# A Minibinder Against a YCII-Related Protein from Persicobacter

A glycine lies exposed on a helix of this target, a YCII-related domain-containing protein from Persicobacter. Having no side chain, it leaves a shallow dip among isoleucine, leucine and charged neighbors. The site runs from this helix to a nearby strand, and the binder facing it is a helical protein of 70 residues.

Target sequence: MKDYMILIFPEGSPEKHQPEQGGNDNISDIGRYLEKLSLQGHLKEAQPFDPGAVTIRGSQGDFEVTSIPPNEVDSAGYYIITAENMQEAVNIAKNDPRFNQGKWRMEIRSVMQIEGIDDEAAIIDNSLE

Starting binder: SEEEEILRLAREYRRKGVMALIAIMTALGRFGYIPDEVLERIFEEYGLSEREQESVRRFVNYYEELFRRQ

Co-folded model of the target and the binder:
């Protein structure tokens, strides 16, 4: 089992990804999909993003900082899932009900989990004795 | 009542180890809103931090506003 991050991006014209058209029906389906993943032990984390983003490029003394307006944000949120391999991670991602309405792009990356906090928070509490 | 159903859903999800966000998404999709009193009970039962509670309120407000404009 490896960890995979899935970054979720709307694709195409902003006019074609109108929130009011898919908001209420789609969110319940996404909730059900994530519940299924959670109960199967595949879902470690899922978070929506606040609107807006900033990028920073360059080096010390020569930075370029670019703000992305809220209606032009490339990512809606992310998942962290567990899967045996990338093919399984892709198959899991394909089942996201977002793909039933509009066009979406997902970027899936294997995560090198070197250190973490979730289970280690409990371990840290025990180690303080 | 809808409030009782939302709370029952959230408690079942919590018992199964399902994230609060997922219970909230499911409730929003099924009922279109979540009363403030119900949200506070969910925050207490899941043990969400104040920062997590603030984030959930922004998320819920966003979708409730979206539903009102339809």
């Amino acid at each position: 089992m490896k960890d995979y991050m899935i970054l979720i991006f709307p694709e195409g014209s902003p006019e074609k990804h109108q929130p009011e058209q898919g908001g209420n029906d789609n969110i319940s389906d996404i909730g059900r999909y994530l519940e299924k993943l959670s109960l199967q032990g595949h879902l470690k984390e899922a978070q929506p993003f606040d609107p807006g983003a900033v990028t920073i490029r360059g080096s010390q003394g020569d930075f370029e900082v670019t703000s992305i307006p809220p209606n032009e944000v490339d990512s809606a949120g992310y998942y962290i899932i567990t899967a045996e391999n990338m093919q399984e991670a892709v198959n899991i991602a394909k089942n996201d009900p977002r793909f039933n309405q509009g066009k979406w792009r997902m970027e899936i990356r294997s995560v090198m989990q070197i250190e973490g906090i979730d289970d280690e928070a409990a371990i840290i509490d025990n180690s303080l004795e | 009542s809808e409030e009782e159903e939302i709370l029952r859903l959230a408690r079942e999800y919590r018992r199964k180890g399902v994230m609060a966000l997922i219970a909230i998404m499911t409730a929003l999709g099924r009922f279109g809103y979540i009363p403030d009193e119900v949200l506070e009970r969910i925050f207490e039962e899941y043990g969400l931090s104040e920062r997590e509670q603030e984030s959930v309120r922004r998320f819920v407000n966003y979708y409730e506003e979206l539903f009102r404009r339809q």

All structures and binding outcomes here are computed, and experiments might tell a different story.

At the start, the binder's second helix lays Ile22 and Met25 over that glycine, the target's Gly31. The binder's first helix and the following loop meet the target's Glu35 and Leu39, while its fourth helix reaches from the target's Asp50 to Asn24. Each design below makes one change to the working design, the best so far, and is compared with it.

## Y33E

Carrying Y33E, the binder is predicted to bind far worse than the working design. Its Tyr33 sits in a loop and has no steady contact with the target, yet with glutamate there the complex cannot be placed with confidence. The contacts do not explain this, though the ring may support the binder's own fold.

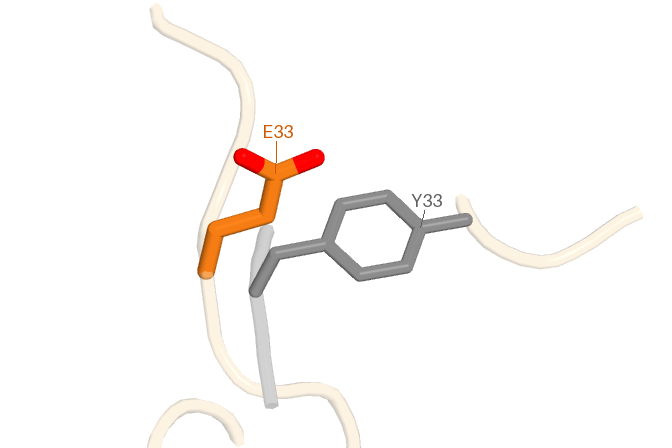
The Y33E site, with no target residue near enough to draw; close-ups show the old side chain in gray, the new one in orange and target residues in blue. Dashes in these pictures mark polar contacts in a single prediction; the text goes by what most predictions agree on, which may be fewer bonds.

## Y13N

The predicted effect of Y13N on binding is a loss. Tyr13, in the binder's first helix, both hydrogen-bonds to the target's Glu35 and packs against it. With asparagine, no reliable arrangement of the two proteins emerges. Asparagine can donate a hydrogen bond, but it probably lacks the reach and the broad face of the ring.

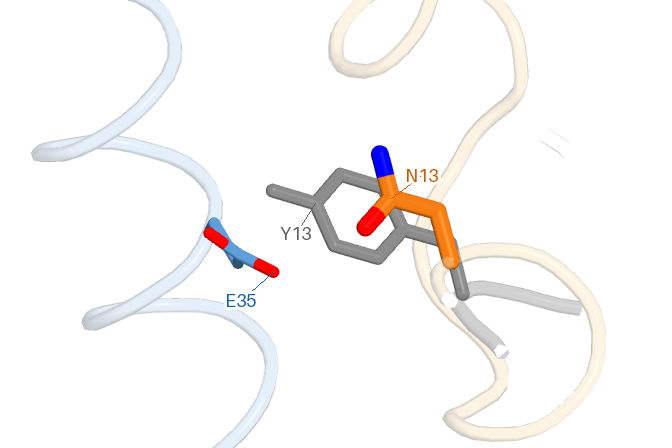
Y13N beside the target's Glu35.

## T26V

Variant T26V behaves in the model as a greatly improved binder. Thr26, in the binder's second helix, only grazes the target's Ser28 and Gly31, whereas valine packs against Gly31 and Arg32. The two side chains have nearly the same shape, with a methyl replacing the hydroxyl. That methyl plausibly suits the glycine dip and the arginine's hydrocarbon stem, without the cost of stripping water from a polar group.

Elsewhere, the binder's Met19 stops packing on the target's Glu45, and the binder's Arg30 comes close to the like-charged target Arg32. T26V is carried forward in the working design.

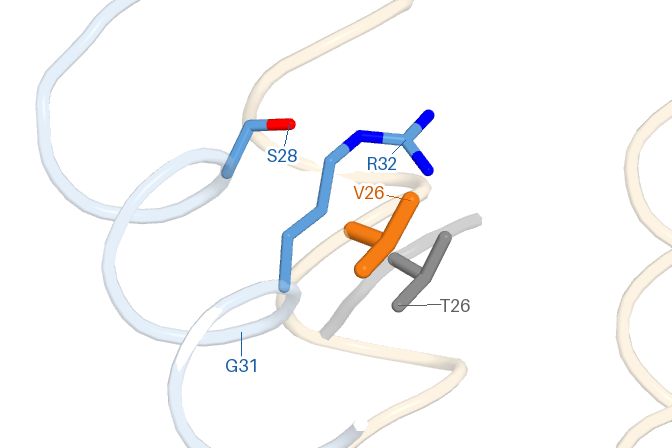
T26V with the target's Ser28, Gly31 and Arg32.

## Y62H

With Y62H, the binder likely ranks below the working design. Neither tyrosine nor histidine at this position in the binder's fourth helix touches the target steadily, so the interface contacts leave the loss unexplained.

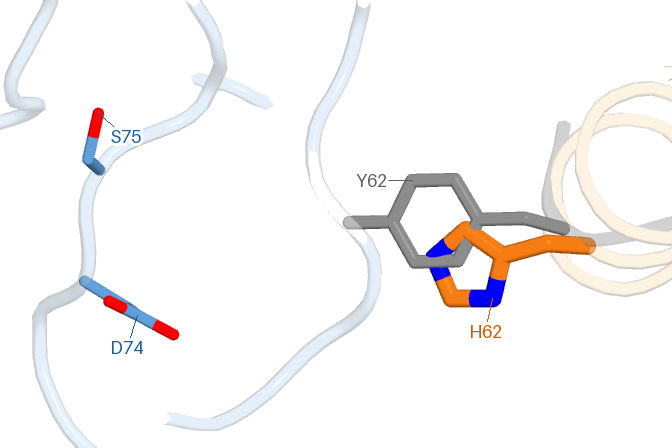
Y62H with the target's Asp74 and Ser75.

## M19W

Carrying M19W, the binder is expected to bind much more weakly. Met19, in the loop before the binder's second helix, only brushes the target's Glu45, Ala46 and Gln47. The tryptophan variant has no dependable placement on the target. A light contact need not mean spare room, and a rigid double ring may not fit where a flexible methionine does.

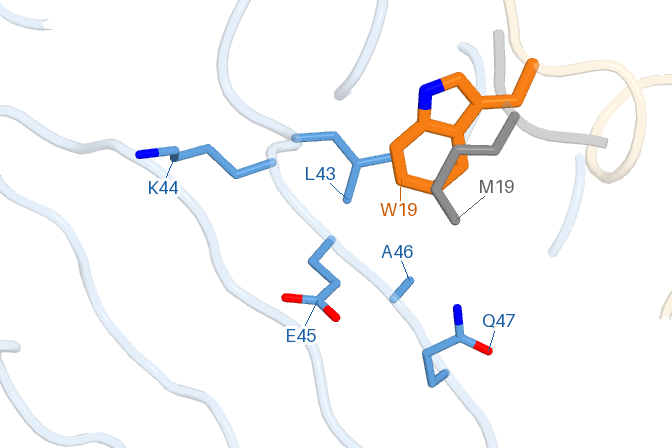
M19W alongside the target's Leu43, Lys44, Glu45, Ala46 and Gln47.

## F59L

For F59L, the computed result is a large loss of binding. Phe59, in the binder's fourth helix, packs against the target's Ile27 and Pro48, linking the helical and strand parts of the site. With leucine, the modelled complex becomes uncertain. Leucine is also hydrophobic, so the likely shortfall is in size and shape, as aromatic faces pack particularly well on proline rings.

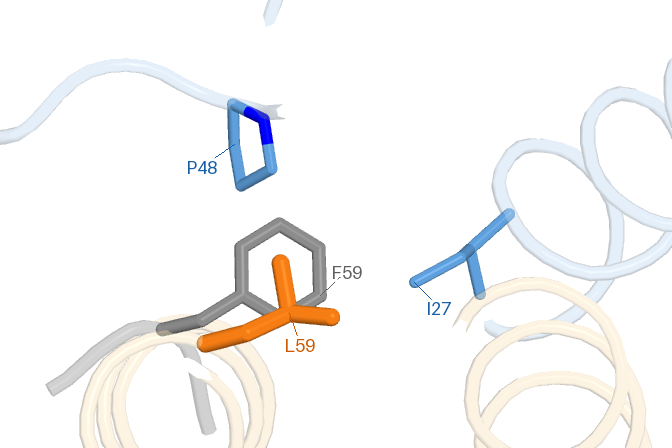
F59L with the target's Ile27 and Pro48.

## L21E

Variant L21E is modelled as a severely compromised binder. Leu21, in the binder's second helix, rests on the target's Pro48, and with glutamate the binder finds no convincing position. Proline offers a carboxylate neither a positive charge nor a hydrogen-bond donor, so the change probably trades a nonpolar contact for a poorly hydrated charge.

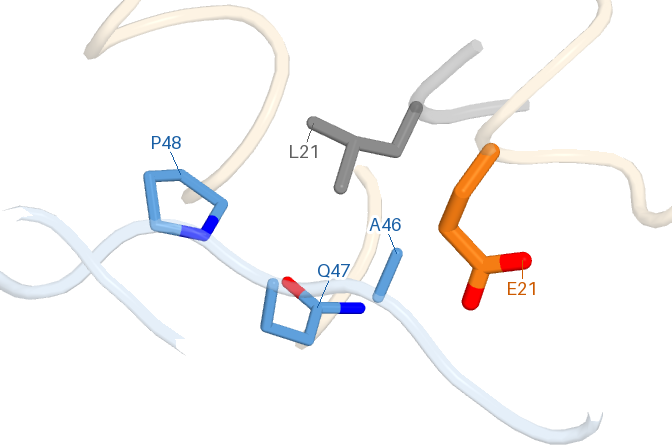
L21E near the target's Ala46, Gln47 and Pro48.

## R69N

With R69N, the binder is predicted to rank alongside the working design. Position 69 lies at the end of the binder's fourth helix, where neither side chain holds a steady contact with the target. Its positive charge appears dispensable, and the working design keeps the arginine.

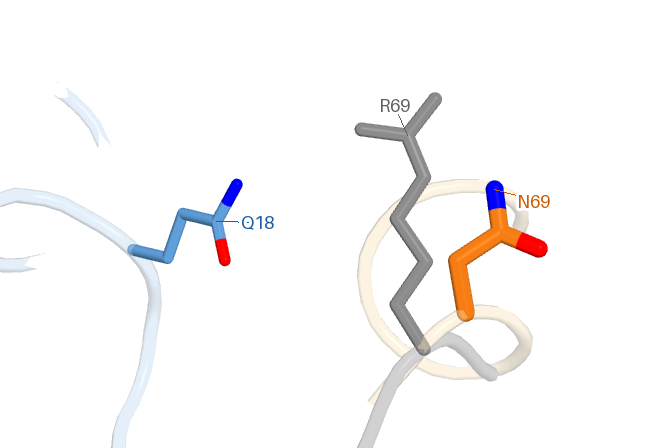
R69N with the target's Gln18.

## I22Y

Carrying I22Y, the binder is predicted to bind far less well. Ile22, in its second helix, packs on the target's Gly31, Leu34 and Glu35. Tyrosine retains Leu34 and reaches Leu43, but gives up Gly31 and Glu35. The binder's Val26 also gains a backbone hydrogen bond to the target's Ser28, while the binder's Leu28 loses its packing on the target's Ile27. The new contacts apparently cannot replace the close fit of a compact side chain against the target helix.

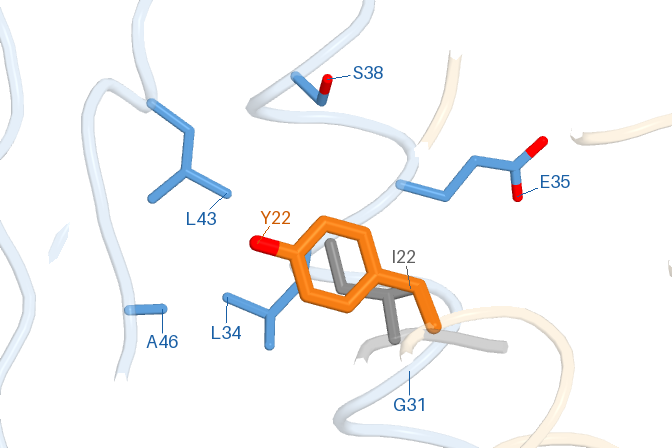
I22Y among the target's Gly31, Leu34, Glu35, Ser38, Leu43 and Ala46.

## V18N

The modelled effect of V18N is a steep drop in binding. Val18, in the loop after the binder's first helix, packs against the target's Leu39. With asparagine, the way the partners meet is left unresolved. The amide is similar in size to valine but polar, which probably makes it a poor partner for leucine.

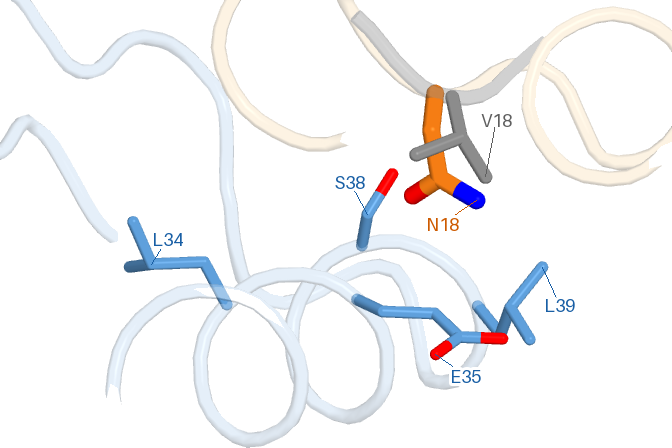
V18N, overlaid on the earlier design's pose, with the target's Leu34, Glu35, Ser38 and Leu39.

## G29A

Variant G29A behaves in the calculation as a far weaker binder. Gly29, in the binder's second helix, lightly touches the target's Asn24, Asp25, Ile27 and Ser28. Adding a methyl group leaves no trustworthy model of the complex. Alanine usually stabilizes a helix better than glycine, so the likelier problem is space: the two backbones may approach too closely to admit a side chain.

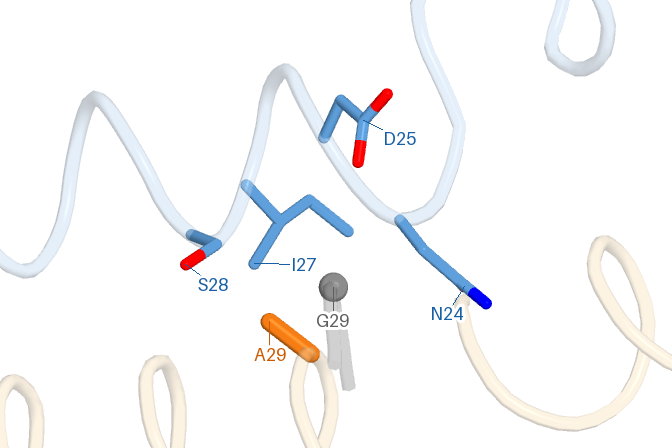
G29A facing the target's Asn24, Asp25, Ile27 and Ser28.

## R30E

With R30E, the binder likely ranks above the working design. Arg30, in the binder's second helix, holds a positive charge close to the target's Arg32. Glutamate forms a salt bridge with that same arginine. Turning repulsion into attraction probably accounts for the gain, which comes even though the binder's Leu28 loses its packing on the target's Ile27. The working design now carries T26V+R30E.

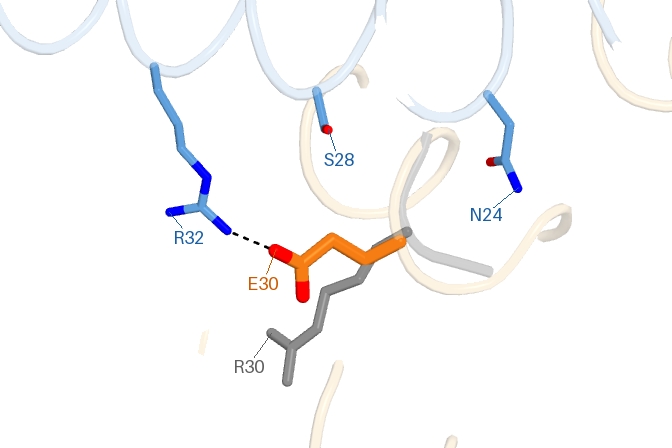
R30E with the target's Asn24, Ser28 and Arg32.

## L66M

Carrying L66M, the binder is expected to bind about as well as the working design. Leu66, in its fourth helix, packs on the target's Pro19, which methionine only skims. The binder also shifts, bringing its Tyr62 against the target's Pro51. One contact may offset the other, and leucine stays in the working design.

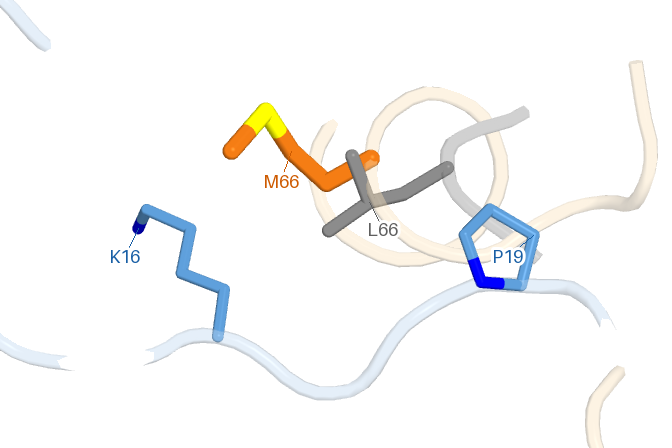
L66M near the target's Lys16 and Pro19.

## Y13R

The prediction for Y13R is a large loss of binding. The binder gives up Tyr13's hydrogen bond and packing with the target's Glu35, and no well-defined complex results. Arginine could in principle pair with the glutamate, but opposite charge is evidently not enough. As with asparagine, the missing feature may be a rigid ring that both covers the target side chain and positions a donor.

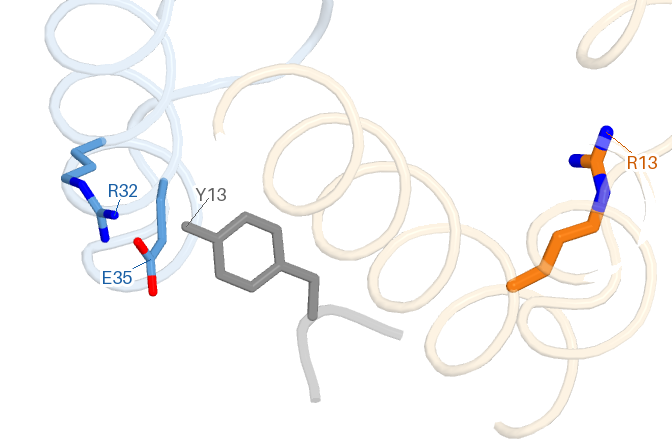
Y13R, overlaid on the earlier design's pose, with the target's Arg32 and Glu35.

## V26I

Variant V26I is modelled as a binder equivalent to the working design. Isoleucine packs on the target's Gly31 and Arg32 just as valine does. Farther along, the target's Glu35 loses a salt bridge with the binder's Lys16 and packing with the binder's Val18. Together with the threonine result, this suggests that position 26 favors a branched nonpolar side chain, with no net benefit from the extra carbon. Valine is retained.

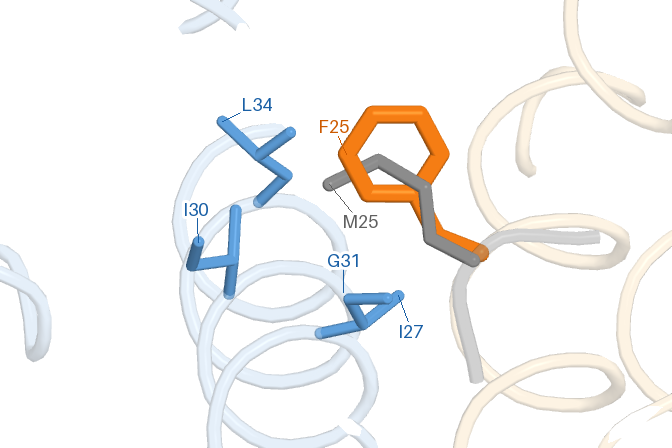
V26I with the target's Ser28, Gly31, Arg32 and Glu35.

The next change is also in the binder's second helix.

## M25F

With M25F, the binder likely ranks far below the working design. Met25 lies at the center of the interface, against the target's Ile27, Ile30, Gly31 and Leu34. With phenylalanine, the binder cannot be confidently positioned. Methionine can bend to follow an uneven hydrophobic surface, whereas a wide, rigid ring may hold the helices apart.

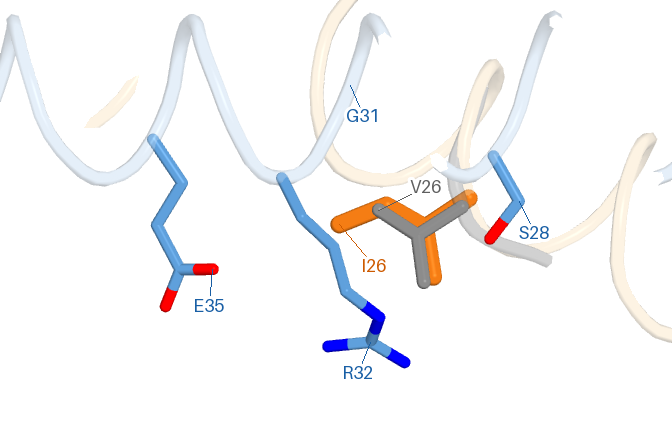
M25F among the target's Ile27, Ile30, Gly31 and Leu34.

## Y13N, revisited

Carrying Y13N on top of T26V+R30E, the binder is predicted to bind far worse than the working design. Once again the change removes the tyrosine that packs on and hydrogen-bonds to the target's Glu35, and the complex becomes uncertain. The gains in the binder's second helix do not appear to make this contact dispensable.

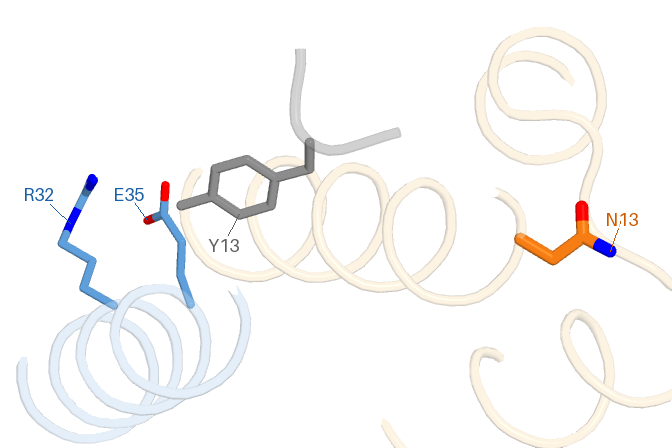
Y13N, overlaid on the earlier design's pose, with the target's Arg32 and Glu35.

## L28I

The computed effect of L28I on binding is a loss. Leu28, in the binder's second helix, by now only grazes the target's Ile27. Isoleucine brushes Ile27 and Asn24, and the binder shifts on the target. Such faint contacts explain little, though branching closer to the backbone may disturb how this helix sits.

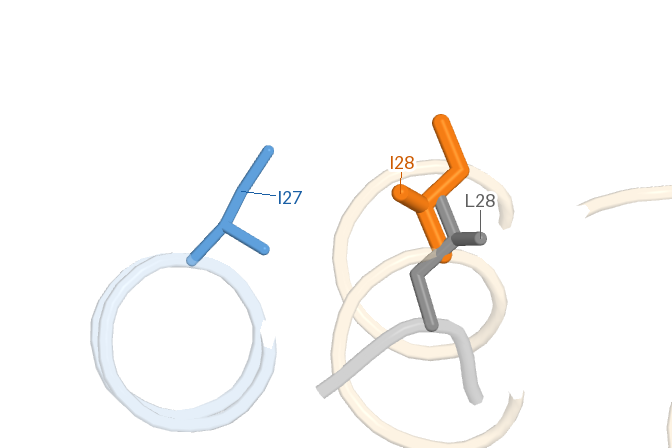
L28I beside the target's Ile27.

## R58S

Variant R58S is predicted to be a weakened binder. Arg58, in the binder's fourth helix, forms a salt bridge with the target's Asp50, while serine makes no lasting contact. Short and uncharged, it cannot replace the ion pair, which is the probable source of the loss.

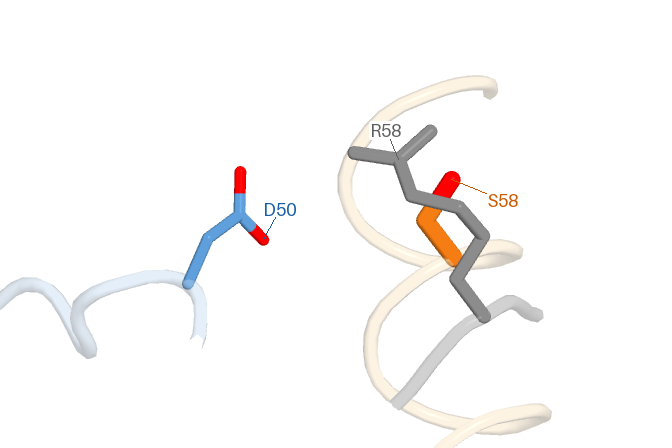
R58S with the target's Asp50.

## What the target asks of a binder

The best design overall carries T26V+R30E. It is predicted to bind far better than the starting binder, and its interface is modelled with confidence.

Final binder: SEEEEILRLAREYRRKGVMALIAIMVALGEFGYIPDEVLERIFEEYGLSEREQESVRRFVNYYEELFRRQ

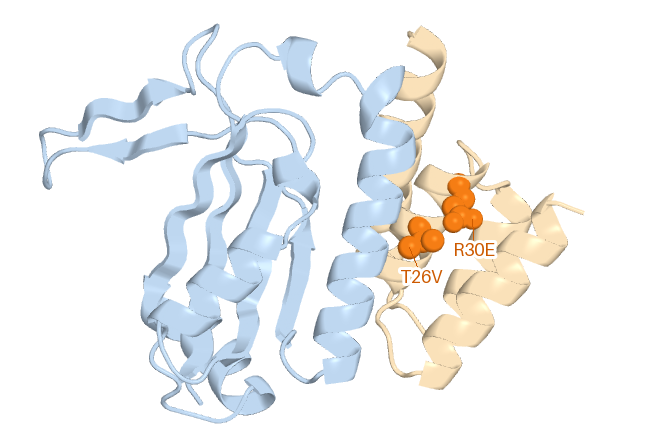
The whole final complex, with the target in pale blue, the binder in pale orange and the side chains that differ from the start as orange spheres.

The predictions favor a close, nonpolar fit around the target's Gly31. The binder's second helix supplies it with compact Ile22, flexible Met25 and valine or isoleucine at position 26, while Gly29 appears to allow a close approach. On either side, the target's Pro48 is served by the binder's hydrophobic Leu21 and aromatic Phe59, and the target's Leu39 by the binder's Val18.

Around this center, the models favor a specific partner for each charged target residue: binder Glu30 for Arg32, binder Arg58 for Asp50, and binder Tyr13 for Glu35. The binder's Lys16 also pairs with Glu35, and its Tyr63, Phe67 and Gln70 extend the interface toward the target's Ile27, Asn24 and Pro19, although none of these is tested by a change. Binder positions 66 and 69 tolerate the replacements tried.

The predictions disfavor bulky rings at binder positions 19, 22 and 25, even a methyl at 29, polar groups at 18, 21 and 26, and a positive charge facing the target's Arg32. They also favor keeping the binder's Leu28, Tyr33 and Tyr62, which seem to matter despite having little or no contact with the target.